Interviewer: The target is a DUF3944 domain-containing protein: MTKLTSEEISNLRSELANNPEALEALDVIEEWDGDLADAAESLATRNGIEGVENNADLRWFTEILRQCHGHICQPKYKKFRENYLPALIGVVAEFLAGSLKFKPLVAGLIATPVAIYIEKEGMENFCKSYDPNA

The starting minibinder is: MTVRDVLRSLDVSDPYARIAVRAGLAVLDRVELPPSFQGENGFEVFISPDRIRMTFENDDAILEIRARDDGTARAVFYNSATGERTVAKVQLPQ

Designer: All structures and binding outcomes here are computed predictions, not measurements.

Interviewer: The first trial is R66F+V87Y. Binder Arg66 rests on target Trp32 and forms a salt bridge with target Asp38, while binder Val87 has no steady contact. Do these mutations make the binder less effective?

Designer: Yes, it is predicted to be less effective, so the start remains the working design. No reliable pose emerges. Losing the charge pair may hurt, but neither mutation is tested alone.

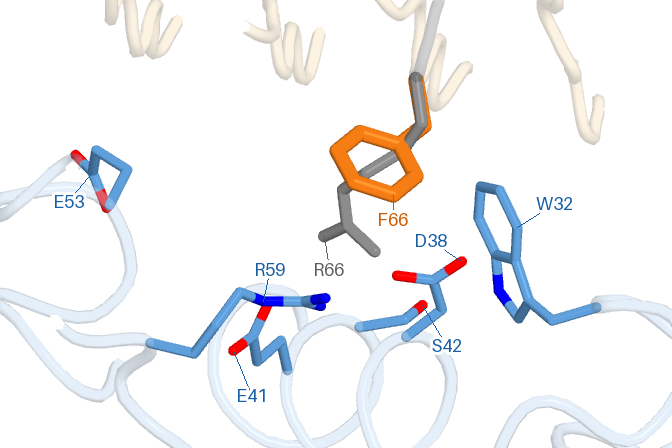
R66F (old side chain gray, new orange), with target residues including Trp32 and Asp38 in blue. Here and below, any dashes link polar atoms that lie close in one sampled model; some don't hold up in repeat predictions, and the text doesn't count them.

Interviewer: I62V+R66L shortens binder Ile62, which lies against target Arg46, and replaces the same Arg66. Does this variant bind less or more avidly?

Designer: Less avidly, by prediction, and it is dropped. Its placement is uncertain. Leucine, like phenylalanine, cannot pair with target Asp38, though the smaller valine could also matter.

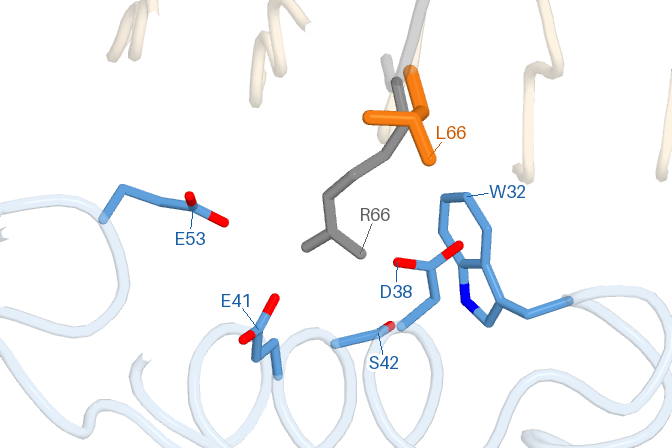
R66L, with target Trp32, Asp38 and Glu41.

Interviewer: Binder Val76, on the fourth strand, sits against target Trp32. Is V76D harmful or helpful?

Designer: Harmful, apparently: predicted binding falls, and valine stays. The model settles on no pose, but a carboxylate is probably a poor substitute for a nonpolar group against an indole ring.

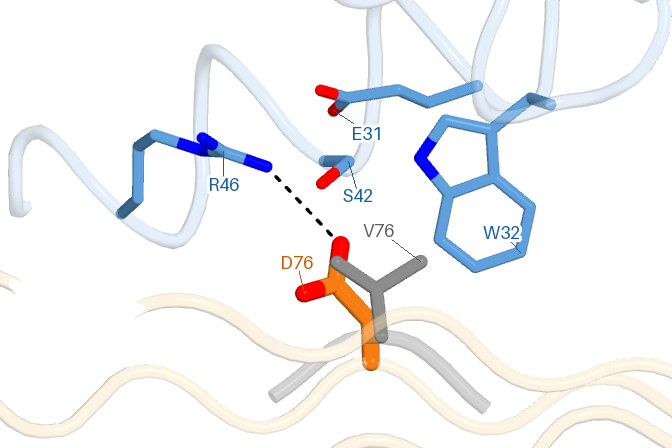
V76D, with target Glu31 and Trp32.

Interviewer: Next is E64Q+R85S. Binder Glu64 touches the target's Trp32, hydrogen-bonds to its Ser42 and pairs with its Arg46. Binder Arg85 pairs with target Glu31 but lies near that same Arg46. Characterise the effect on binding.

Designer: Favourable: predicted binding improves greatly, and both mutations enter the working design. Gln64 keeps the Trp32 and Ser42 contacts and hydrogen-bonds to target Glu53, while Ser85 hydrogen-bonds to target Glu31. Removing an acid from a largely acidic site may help, as may easing repulsion from Arg46; the credit cannot be divided.

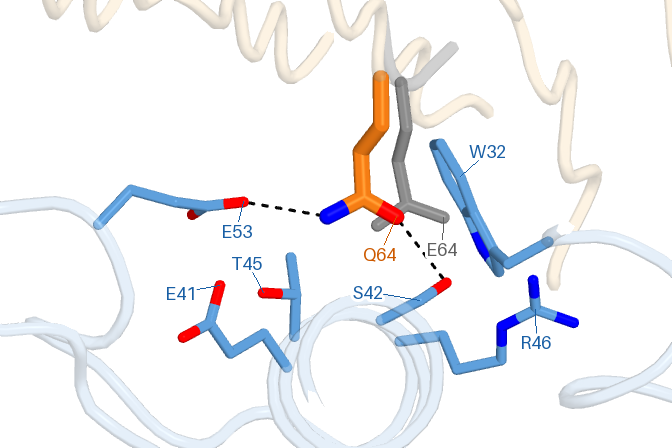
E64Q, with target Trp32, Ser42, Arg46 and Glu53.

Interviewer: R68N+S85K replaces that serine and binder Arg68, which bonds to the target's Trp32 backbone and bridges its Asp35 and Asp38, near its Lys3. Is this variant worse than the working design?

Designer: Yes, it is predicted to be far worse, and is set aside. The pose shifts, and Asn68 only grazes target Asp33. Lys85 pairs with target Glu31, which perhaps cannot make up for the lost aspartate bridges.

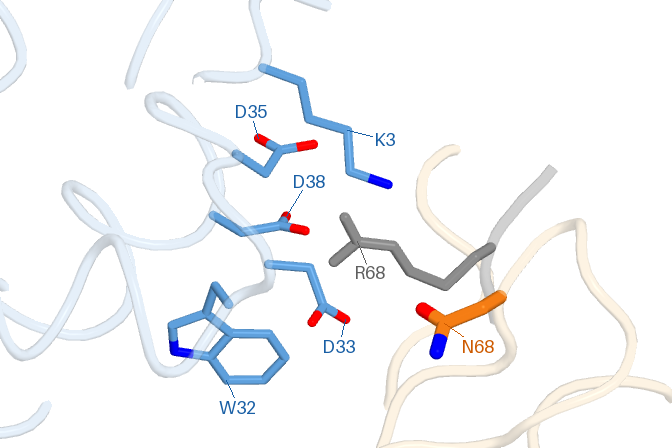
R68N, with target Asp33, Asp35 and Asp38.

Interviewer: Binder Tyr16, in the second helix, touches target Ala56. Does Y16F render the binder less effective?

Designer: No, it is about equally effective in the model, so tyrosine stays. Phe16 scarcely reaches Ala56, suggesting that this contact and the hydroxyl contribute little.

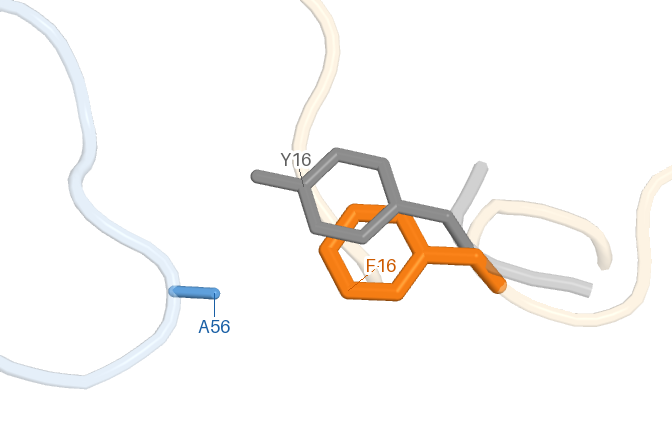
Y16F, with target Ala56.

Interviewer: R51F+Q64R changes binder Arg51, in a loop near target Arg59, and binder Gln64, which meets target Trp32, Ser42 and Glu53. Is binding less or more avid?

Designer: Far less avid, as computed, so neither is kept. There is no dependable pose to inspect. Arginine may fit badly where glutamine makes its hydrogen bonds, but Phe51 could share the blame.

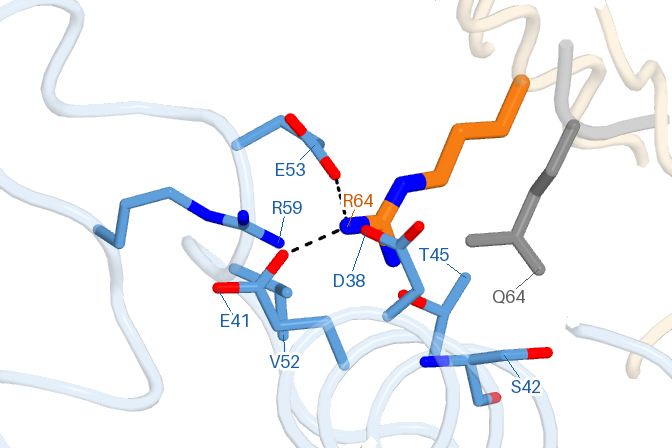
Q64R, with target Ser42, Glu53 and Arg59.

Interviewer: Binder Ser48, in a loop, lies against target Ala56. Is S48L harmful or helpful?

Designer: Helpful, the prediction says, and it joins the working design. Leu48 also meets Ala56, plausibly covering its methyl group with more nonpolar surface. The gain comes even though binder Arg53 loses a salt bridge to target Glu53.

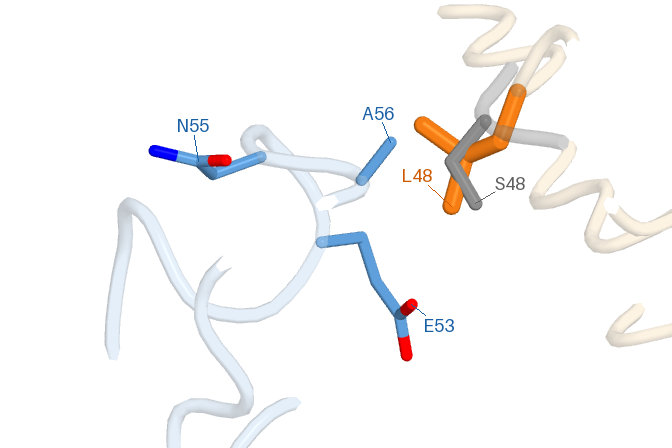
S48L, with target Glu53, Asn55 and Ala56.

Interviewer: Binder Glu57, on the second strand, just brushes target Thr45. How would you characterise E57K?

Designer: Unfavourable: modelled binding suffers greatly, and the working design stands. Lys57 likewise only brushes Thr45. Elsewhere, binder Arg66 loses a bridge to target Glu53, but the local contacts do not explain so large a drop.

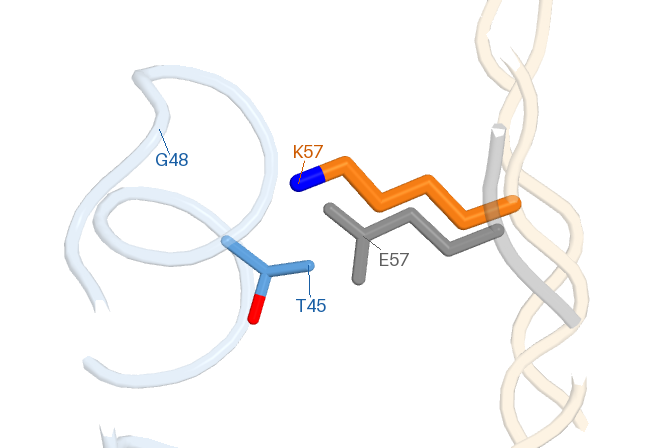
E57K, with target Thr45 and Gly48.

Interviewer: Binder Arg8, in the first helix, makes no lasting target contact. Is the R8E variant worse at binding?

Designer: Yes, it is predicted to be worse, so arginine stays. Glu8 has no steady contact either. Extra negative charge may be unwelcome near an acidic target, though no direct contact shows this.

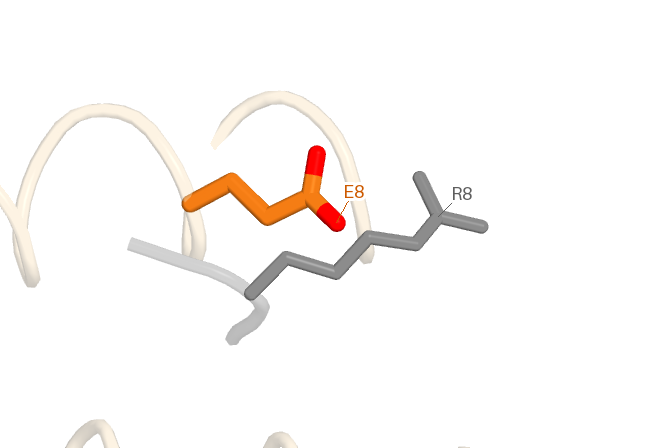
R8E, with no target residue close enough to draw.

Interviewer: Binder Arg74 bonds to the target's Glu31 backbone, leans on its Trp32 and pairs with its Asp33. Does R74E make the binder less effective?

Designer: Yes, far less effective in the model, and it is discarded. In a shifted pose, Glu74 still touches Trp32 and bonds to target Ser42 and Arg46, but sits near Glu31's negative charge. Binder Ile62 loses its hold on target Thr45 and Arg46. Repulsion from the target's acids plausibly displaces the binder.

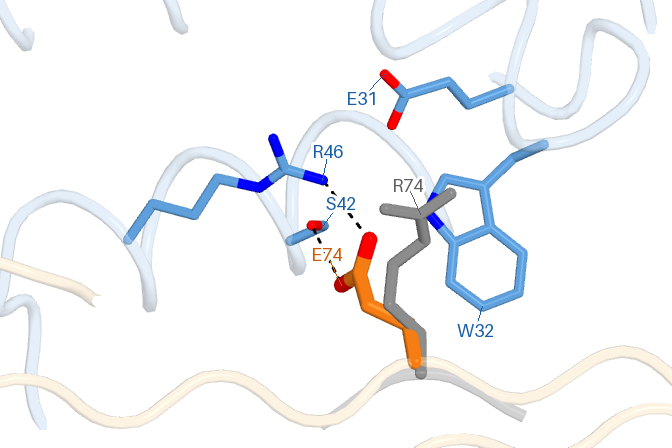
R74E, the old binder laid onto the new pose, with target Glu31, Trp32, Ser42 and Arg46.

Interviewer: I62K+R74D replaces that same arginine and binder Ile62, which rests on target Thr45 and Arg46. Does it bind less or more avidly?

Designer: Far less avidly, by prediction, and neither is retained. No trustworthy pose results. Each mutation could bring like charges together: Lys62 by target Arg46, and Asp74 by target Glu31 and Asp33.

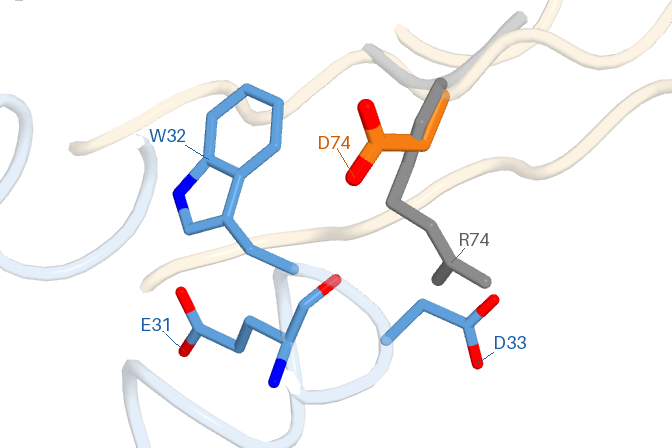
R74D, laid onto the earlier design's pose, with target Glu31, Trp32 and Asp33.

Interviewer: Binder Phe46 covers target Glu53, Asn54 and Asn55, and binder Val87 now touches target Glu31. Is F46A+V87A harmful or helpful?

Designer: Very harmful to predicted binding, so both are rejected. Ala46 hardly reaches Glu53, and Ala87 hardly reaches Glu31. Lost packing is the likely cost, although each position's share is unknown.

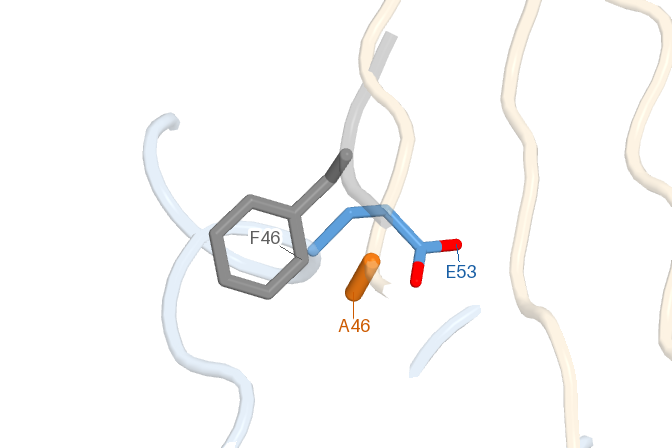
F46A, the old binder laid onto the new pose, with target Glu53.

Interviewer: D50N+Q64N alters binder Asp50, a loop residue without a steady target partner, and shortens Gln64, which hydrogen-bonds to target Ser42 and Glu53. Characterise the effect.

Designer: Unfavourable: computed binding suffers badly, and the working design is unchanged. Asn64 still touches target Trp32 but makes neither hydrogen bond. Its amide probably falls short, though an effect of Asn50 cannot be excluded.

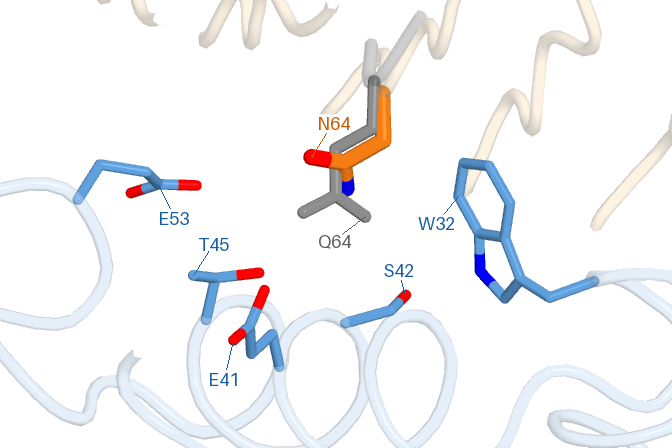
Q64N, with target Trp32, Ser42 and Glu53.

Interviewer: Binder Ile52, also in a loop, has no regular contact with the target. Is the I52R variant worse?

Designer: No, it is predicted to be better, and is carried forward. Arg52 has no steady partner either, but binder Thr55 gains a hydrogen bond to target Glu53, and binder Gln64 to target Thr45. The benefit may be indirect, through loop shape or overall charge.

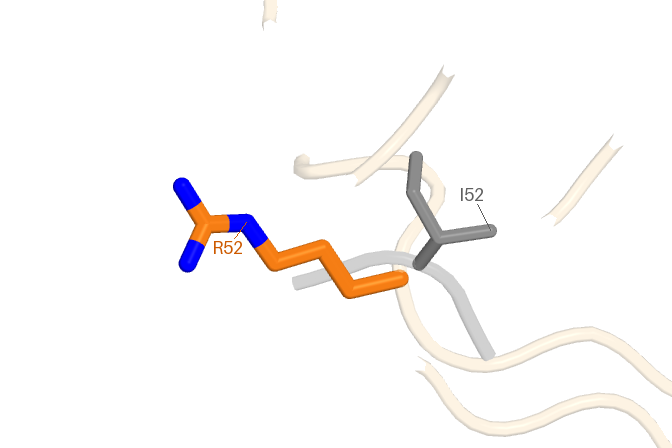
I52R, with no target residue near enough to show.

Interviewer: E57K+R74Q changes binder Glu57, which skims target Thr45, and Arg74, which engages target Glu31, Trp32 and Asp33. Does the pair render the binder less effective?

Designer: No, more effective by prediction, and both are adopted. Lys57 now pairs with target Glu50. Gln74 gives up Asp33 but keeps the Glu31 backbone bond and the Trp32 contact. Since E57K alone fares badly in an earlier background, its value seems to depend on context, perhaps Gln74 or Arg52; R74Q is never tested alone.

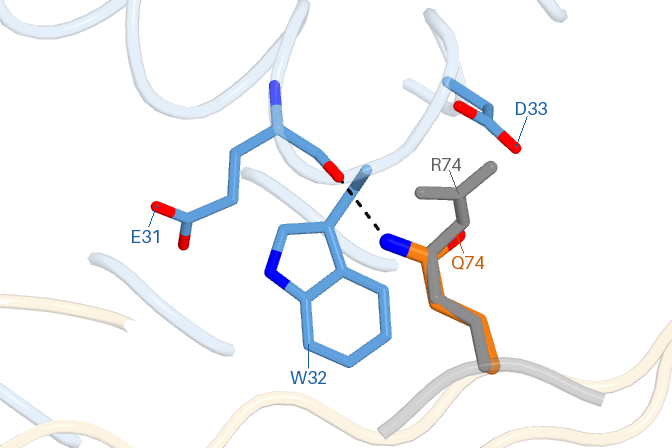
R74Q, with target Glu31, Trp32 and Asp33.

Interviewer: Consider R53M+R66V. Binder Arg53 bonds to the target's Ala56 backbone and lies against its Arg59. Binder Arg66 touches target Trp32 and bridges target Asp38, Glu41 and Glu53. Is binding less or more avid?

Designer: Far less avid in the model, so both arginines stay. The binder takes a different pose, with Met53 against target Ala93 and Pro104, and Val66 without a stable contact. Losing those salt bridges may release it from the acidic patch, though Met53 may contribute.

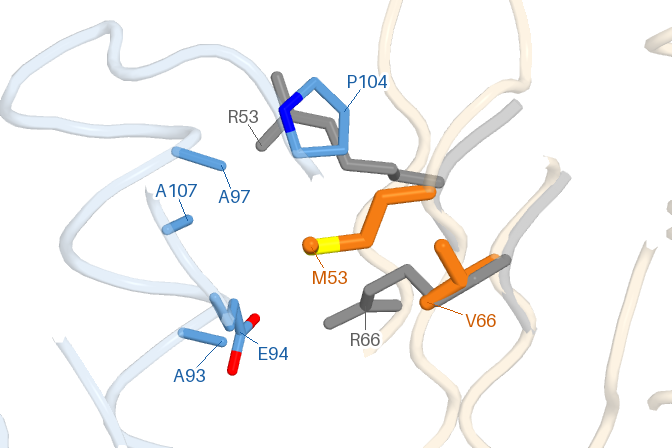
R53M+R66V, the old binder laid onto the new pose, with target Ala93 and Pro104.

Interviewer: Which design ranks best overall?

Designer: The one carrying S48L+I52R+E57K+E64Q+R74Q+R85S, predicted to bind far better than the start, with a confidently modelled interface: MTVRDVLRSLDVSDPYARIAVRAGLAVLDRVELPPSFQGENGFEVFILPDRRRMTFKNDDAILQIRARDDGTAQAVFYNSATGESTVAKVQLPQ

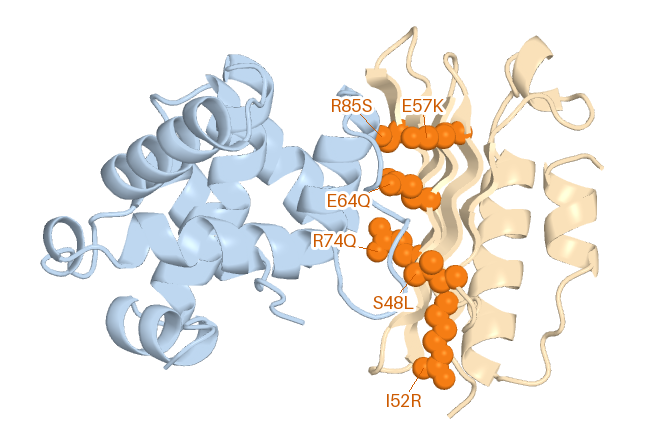
The final complex, target pale blue and binder pale orange, with side chains that differ from the start as orange spheres.

Interviewer: What does this target want from a binder?

Designer: The predictions favour a sheet that surrounds target Trp32 and offers positive charge to the nearby acids. Binder Arg66 and Arg68 supply that charge to target Asp35, Asp38, Glu41 and Glu53. Every variant replacing either ranks lower, though always alongside another mutation. At binder position 64, the favoured residue is glutamine, neutral and long enough to hydrogen-bond to target Ser42 and Thr45.

They also favour nonpolar packing: binder Val76 on target Trp32, Ile62 on target Thr45 and Arg46, Phe46 on target Glu53, and Leu48 on target Ala56. Binder Gln74 and Ser85 offer neutral hydrogen bonds to target Glu31, and Arg52 appears to help indirectly.

The models argue against acids at binder positions 8, 74 and 76, and probably against shorter side chains at 46 and 64. Positive charge still needs careful placement: binder Lys57 appears in a favoured design only where it reaches target Glu50, and cations beside target Arg46 seem best avoided.